# Tuning an antibody against a Capsaspora assembly factor

A phenylalanine on a target helix sat at the heart of this site, surrounded by antibody side chains, with a histidine two turns away. The target was NADH dehydrogenase [ubiquinone] 1 alpha subcomplex assembly factor 3 from Capsaspora owczarzaki, and the binder was an antibody Fv.

Target sequence: MSTASAVDVLSHQDPSNPSVLIDSFSSMGFTVNGVTYVGSMALFPRVPLLWNVKSVEELTPESLTLFHLVNPKIELLLIGTGSKIETIDPAVRQMLKEKRISLEVLDTPHAATTFNFLSQEGRLVAAALIPIAPETPASTNP

Starting Fv: VH: QVQLQQSGAELVKPGASVKLSCKASGYTSERNFMNWVRQRPEQGLEWIGWIFPDSGKTQYNEKFKGKATLTTDTSSSTAYMQLSRLTSEDSAVYFCARMELYQGLDYWGQGTLVTVSA VL: DIVMTQSPATLSVTPGDRVSLSCRASQSIYSMLHWYQQKSHESPRLLIKYADQLESGIPSRFSGSGSGSDFTLSINSVEPEDVGVYYCQNNINLRVTFGAGTKLELK

The predicted pose of the binder on its target:
């Protein structure tokens, strides 16, 4: 990864409130700051949460309510749709546009890597991640 | 509209350095990486590295570490690539190209020809 | 490092032909595969992002498919203006890797 910069305040970890870092992922869920979570996740720069959306079909504007209610307001929502990029409900795109939240839909591994990069850059980014599909070998780091 | 305007052709001697520029206009997104790509005559595309202008962070292809140095001047929206210790193997067209997050390289500069000749 | 293997190296075609170009990655890159066209003496042009998403302004005769490690660019009716070199590219971990290219030429 890149070296720290003069404006990169998120590279300084407060041990009592560390920045969220996604260490790895699997078909079961995610390891975040050394803690393994089962299932889908909603991730903010300082808060990892479990998320009750299991598949793209359950991804609705209502399922994303938390992302447009948090303070400070997020600038970008990354949606990880699993092992591949899936089409999401157009109403989700419209709702986020109305809330002035940028949206990027990725496969989950790249959404996780992007979240880590932008969060460490001090950006107000959040991630809504659905686990990847089961595979024969275990996944590597994001 | 997005434009990437590159500096003009360079004719240099072996061992010299050259600094190429890429002026960006038409976008203000803070999610953009400026990539540099080399294409030698009759060859494919080789990624050199990127710079993230917002923070100045860089990542390089290992092949080009020590050869290329990427910098940016945010006040002029210009990215720079310095190529050092040039040899004839460095004679090529050098492109800059924009990448928004993991999206493809959607806008390319016109390319700068560098010719290294004794 | 991920190796991108494109085949065939050269494809000779007649206008109107339906063609497919292959790109294989040495490990899964999920959907992070992009396709470019480069005409002689021009900069590359992005055709397809994320394996199958056609860029604005690109003719609908172009399409992409695949995920994981095997990807295909298809042209359903080649036109003379499609002559050029086609590159696949992944950017997993924000590292950019190009395939060696497939040259599309007229018979």

Every structure and binding effect here came from a prediction model's assessment of the interface, with nothing measured. Numbering runs sequentially along each chain. Antibody residues are marked heavy or light, and unmarked ones are the target's. Each variant was built on and compared with the incumbent, the leading design at that point.

## The heavy chain around F117 and E121

The first variant combined heavy W50I, F52L and S55Y in CDR-H2 with light N93I in CDR-L3, and was predicted to be strongly deleterious. Originally, heavy W50 and F52 lay against F117, heavy S55 hydrogen-bonded to E121, and light N93 only grazed the target. The variant could not be placed reliably, so its contacts were unknown. Removing two rings from around F117 was a plausible cause.

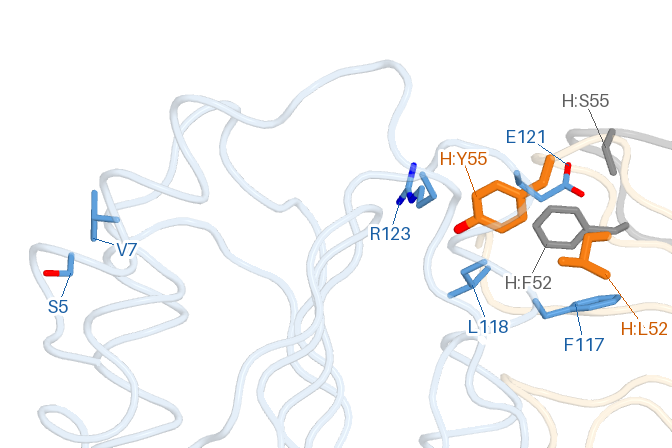
Heavy S55Y and F52L near F117, E121 and R123, with old side chains gray, new ones orange and target residues blue. Throughout, dashed lines are the polar contacts of just the one model drawn; the discussion ignores those that don't recur across predictions.

Heavy F52V with L101Q in CDR-H3 was also expected to hurt badly. Heavy L101 had rested against E104, T114 and L118, so the pair shrank one hydrophobic contact residue and made another polar. Again, no trustworthy pose emerged.

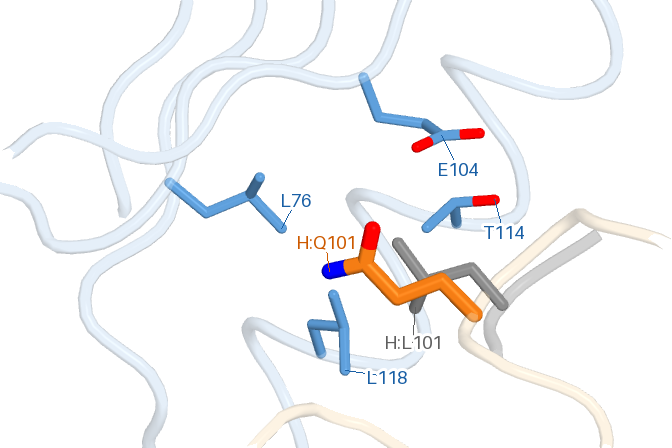
Heavy L101Q, overlaid on the earlier pose, beside L76, E104, T114 and L118.

Next came heavy E30P, F52Y and Y102T with light L94F, together predicted to be beneficial. In CDR-H1, heavy P30 still touched R123, giving up a salt bridge but ending a like-charge approach to E75. Heavy Y52 kept its contacts with F117 and E121, while heavy T102 largely withdrew from H110 and T114. Light F94 reached T113 and T114 as well as F117. No swap could be credited alone, and all four entered the incumbent.

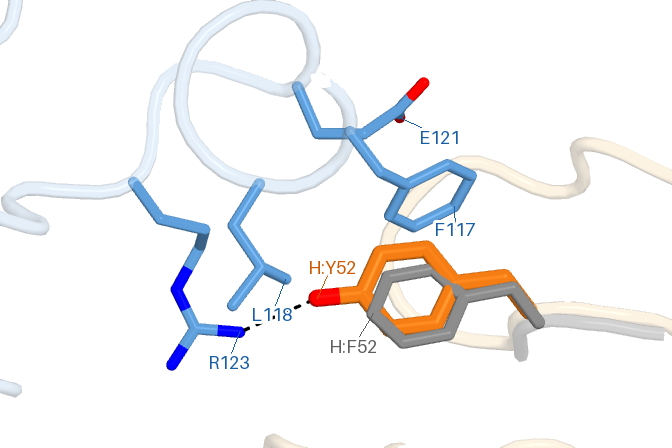
Heavy F52Y beside F117, L118, E121 and R123.

Heavy F33L in CDR-H1, paired with S55Q, was expected to hurt. The leucine still met F117, though without a flat ring face, and the glutamine's hydrogen bond went to the backbone of E121. Either change could have worsened the fit.

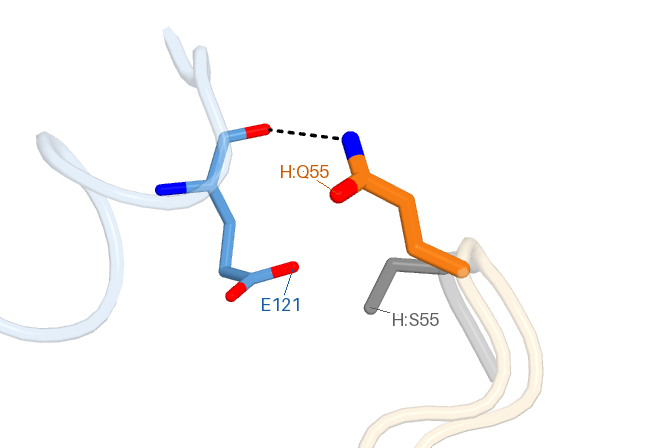
Heavy S55Q next to E121.

## The heavy chain around L76 and E104

A variant carrying heavy Y52F, D54N and L101Y plus light N93Y was predicted to be deleterious. Contacts at heavy 52 and 54 changed little, heavy Y101 spread onto L76, T114 and L118, and light Y93 settled against T113. However, E104 lost its contact with heavy Q103 and its hydrogen bond to light Y50, and now had acidic heavy E100 nearby. The extra bulk may have disturbed this glutamate's partners.

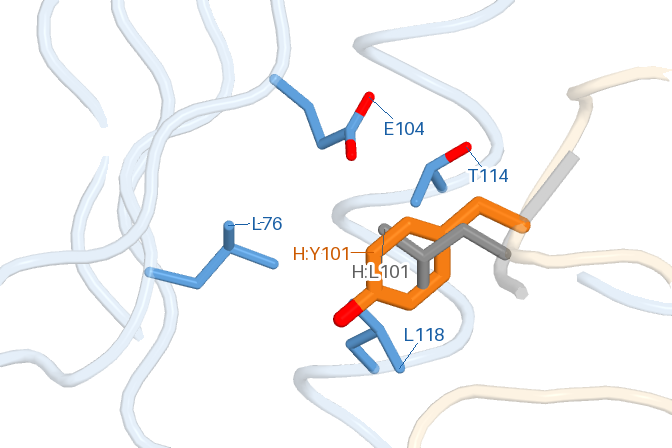
Heavy L101Y among L76, E104, T114 and L118.

Heavy R31K in CDR-H1, together with Y52H, was expected to hurt severely. The arginine had formed a salt bridge with E104, whereas the lysine lay against L76. The smaller, more polar histidine only brushed F117 and E121, and light Y50 lost its bond to E104. Two parts of the interface thus gave way at once.

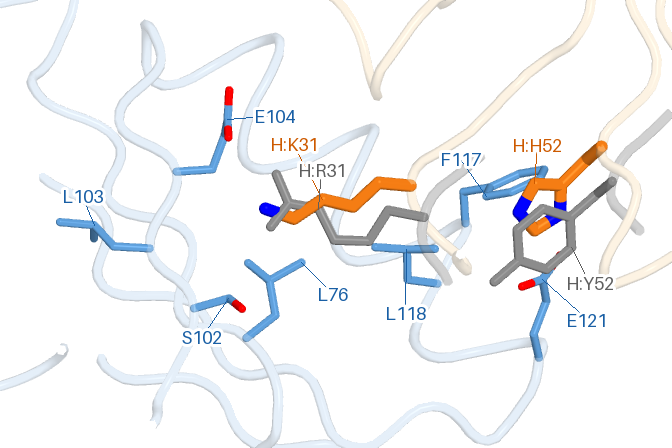
Heavy R31K and Y52H with L76, E104, F117 and E121.

On its own, heavy R31Y was predicted to be beneficial. The tyrosine surrendered the E104 salt bridge but lay against L76, L118 and R123 and hydrogen-bonded to E75, while heavy L101 also reached L76. Covering the two target leucines was apparently worth more than the charge pair. This swap was carried forward.

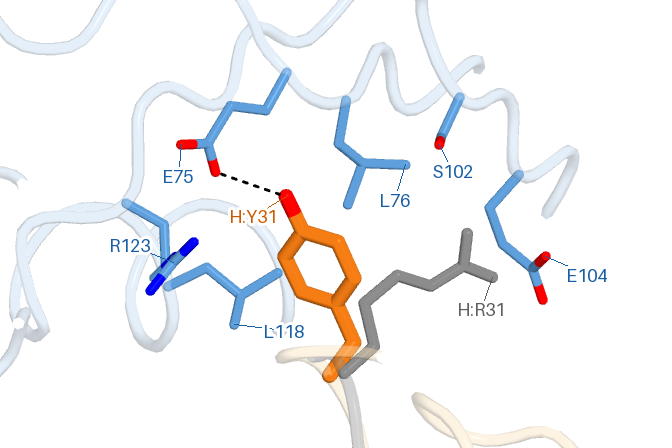
Heavy R31Y near E75, L76, E104, L118 and R123.

## Both ends of the helix, from H110 to E121

Combining heavy Y52L with light I29F, Y30L and F94L gave a variant predicted to be highly deleterious. Heavy L52 left F117 and E121, light L94 lost T114, and the pose shifted. In CDR-L1, light L30 kept D107, P109 and H110 but lost S83, while light 29 remained marginal. Stripping three contacting rings probably removed too much surface.

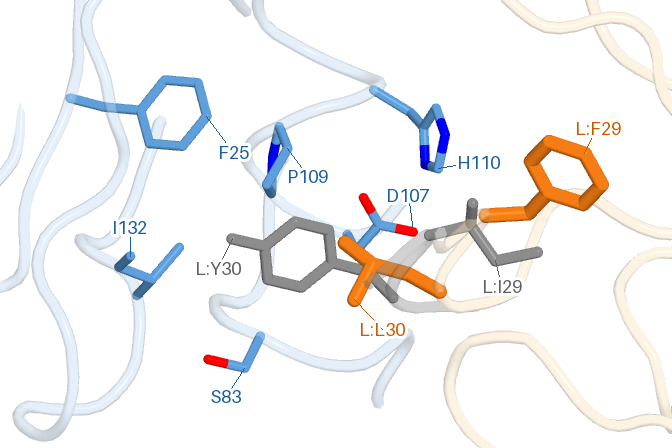
Light Y30L and I29F near S83, D107, P109 and H110.

Heavy Y31S, Y52T and S55G with light Y30F were likewise expected to hurt greatly. The small heavy residues gave up the L76/L118 patch, the F117 contact and the hydrogen bonds to E75 and E121. Heavy D54 also lost a salt bridge to R123. Light F30 retained the tyrosine's contacts except S83, so the heavy swaps seemed the likelier cause.

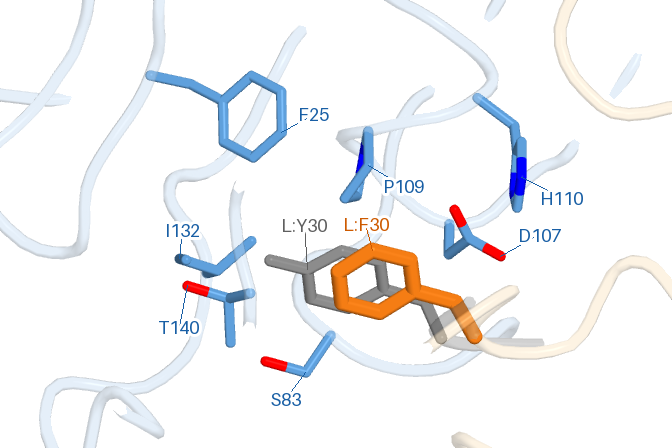
Light Y30F beside S83, D107, P109 and H110.

Light I29V and M32G, both in CDR-L1, were predicted to help. Light 29 stayed peripheral, and the glycine gave up the methionine's contact with H110. That histidine lost light Y30 too, but gained heavy T102. Removing the methionine may have let the loops settle differently, although the contacts did not clearly explain the gain. Both swaps joined the incumbent.

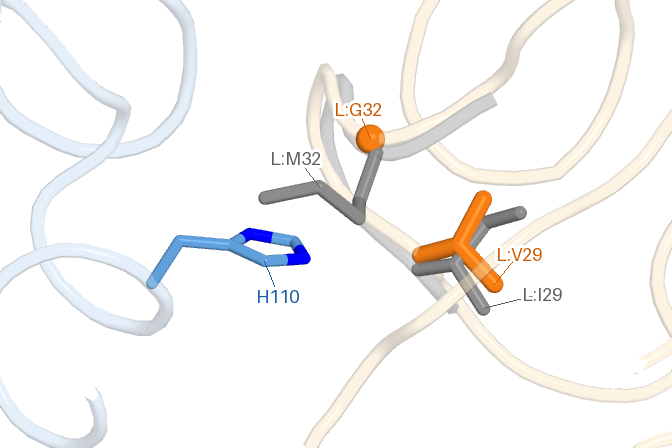
Light M32G and I29V near H110.

## CDR-H3 and the neighboring loops

Heavy T102I was predicted to be neutral and was not kept. The isoleucine retained H110 and added L106, while light Y50 gained H110 but lost its E104 hydrogen bond. These changes may have offset one another.

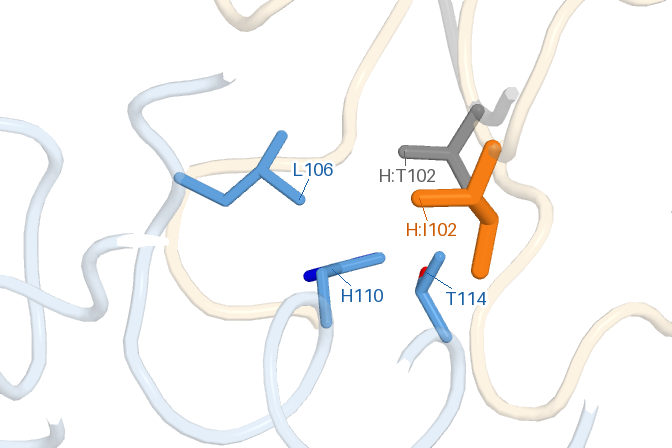
Heavy T102I among L106, H110 and T114.

Heavy S55Y with L101K was expected to hurt. The lysine added an L76 contact and a salt bridge with E104, but light Y50 lost its bond to that glutamate and heavy E100 came close to it. The tyrosine hardly reached E121, to which the serine had hydrogen-bonded. The new charge pair apparently did not repay these losses.

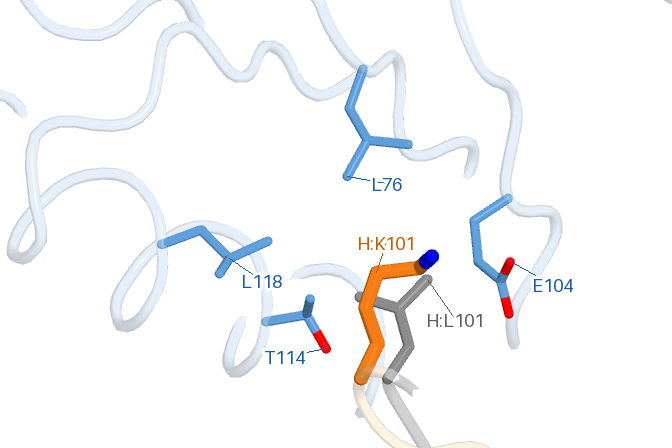
Heavy L101K with L76, E104, T114 and L118.

Reverting light V29I was predicted to make no real difference, so the valine stayed. Both side chains only skimmed D107 and H110. This pointed to light M32G as the useful half of the earlier pair.

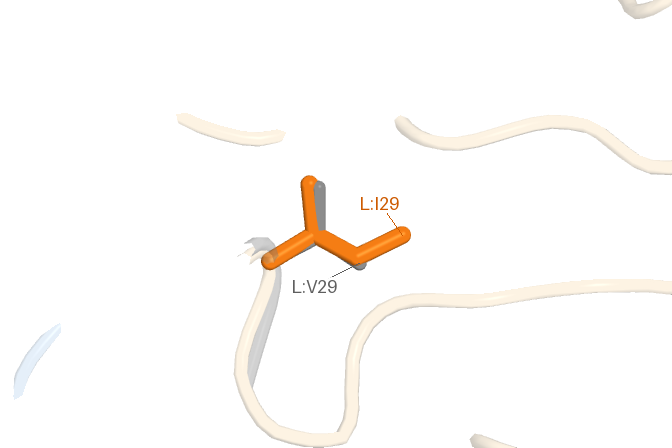
Light V29I, with no target residue close enough to be drawn.

## CDR-H1 and the light-chain contacts

Heavy Y31L with light I92L in CDR-L3 came out neutral in the prediction, leaving the incumbent in place. Heavy L31 lost E75 but still covered L76 and L118, heavy L101 gained T114 and L118, and light L92 kept H110. Hydrophobic cover therefore seemed more important at heavy 31 than the hydrogen bond.

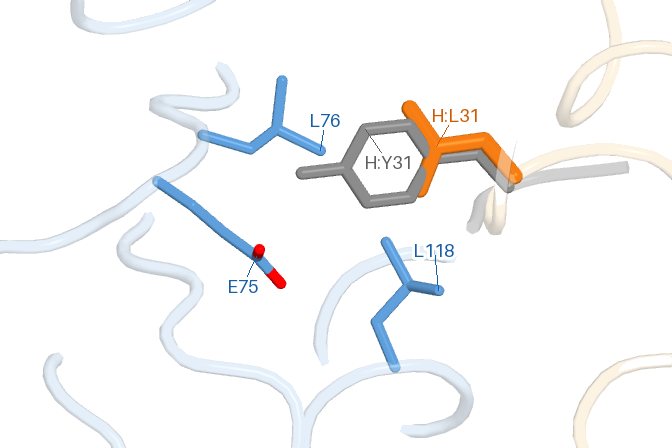
Heavy Y31L beside E75, L76 and L118.

The single swap light Y30T was predicted to be deleterious. The threonine kept D107 and P109 and even hydrogen-bonded to D107, but could not reach S83. Light S31 lost its bond to the I85 backbone, and heavy Y52 lost F117. The broad ring may have helped seat the whole Fv.

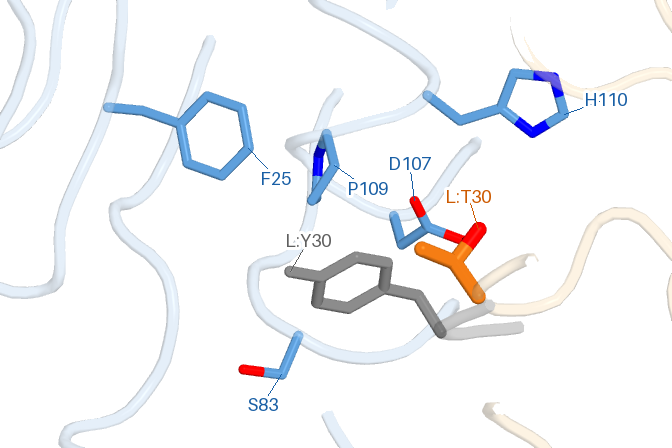
Light Y30T near S83, D107, P109 and H110.

Heavy Y31F and F33W with light Y50R and I92N were expected to hurt. Heavy F31 lost the E75 hydrogen bond but kept the leucine patch, and heavy W33 added L118 to its F117 contact. In CDR-L2, light R50 kept I85 and L106, turned the E104 hydrogen bond into a salt bridge and bonded to the V105 backbone. Light N92 traded packing against H110 for a hydrogen bond, and heavy T102 lost H110. The cost of burying polar groups might explain the result, but no swap was isolated.

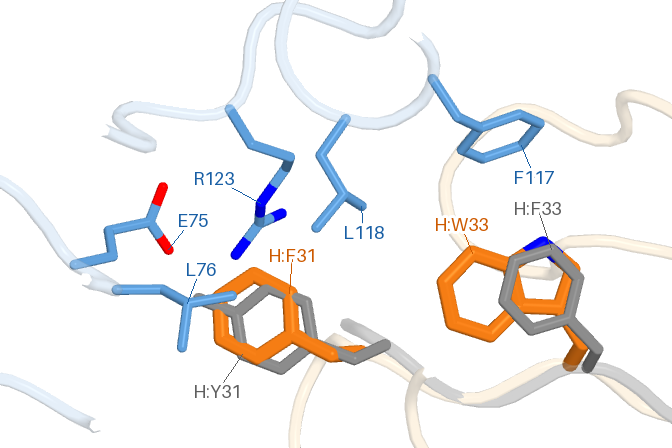
Heavy Y31F and F33W with E75, L76, F117, L118 and R123.

## What the target wants from a binder

The overall best design carried heavy E30P, R31Y, F52Y and Y102T with light I29V, M32G and L94F. It was predicted to bind far better than the start, through a confidently modelled interface.

Final Fv: VH: QVQLQQSGAELVKPGASVKLSCKASGYTSPYNFMNWVRQRPEQGLEWIGWIYPDSGKTQYNEKFKGKATLTTDTSSSTAYMQLSRLTSEDSAVYFCARMELTQGLDYWGQGTLVTVSA VL: DIVMTQSPATLSVTPGDRVSLSCRASQSVYSGLHWYQQKSHESPRLLIKYADQLESGIPSRFSGSGSGSDFTLSINSVEPEDVGVYYCQNNINFRVTFGAGTKLELK

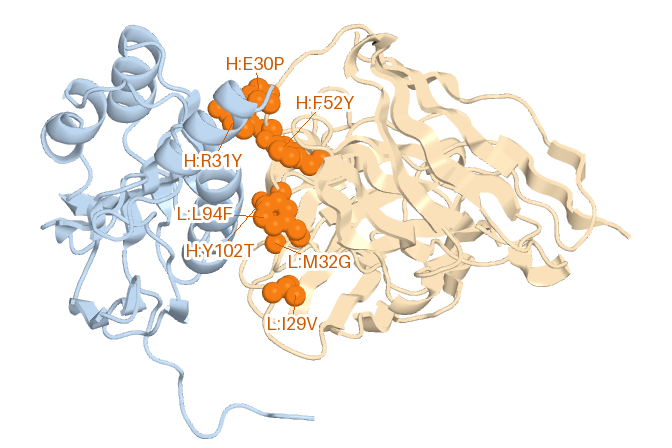
The final complex, with the target pale blue, the binder pale orange and side chains that differ from the start shown as orange spheres.

The predictions favored an aromatic enclosure for F117, built from heavy F33, W50 and Y52 and light F94. Every variant with something other than phenylalanine or tyrosine at heavy 52 fared far worse, although each carried other swaps too. They also favored tyrosine or leucine at heavy 31 over L76 and L118, and tyrosine at light 30 across S83, D107 and P109. Near H110, glycine was preferred to methionine at light 32, while light 29 and 92 and heavy 102 tolerated modest changes.

The favored polar contacts were heavy S55 with E121, heavy D54 with R123, and heavy Q103 and light Y50 with E104, alongside a leucine at heavy 101. The predictions argued against shrinking the rings around F117 and against chasing salt bridges to E104, since variants that added one fared worse and a swap that gave one up helped.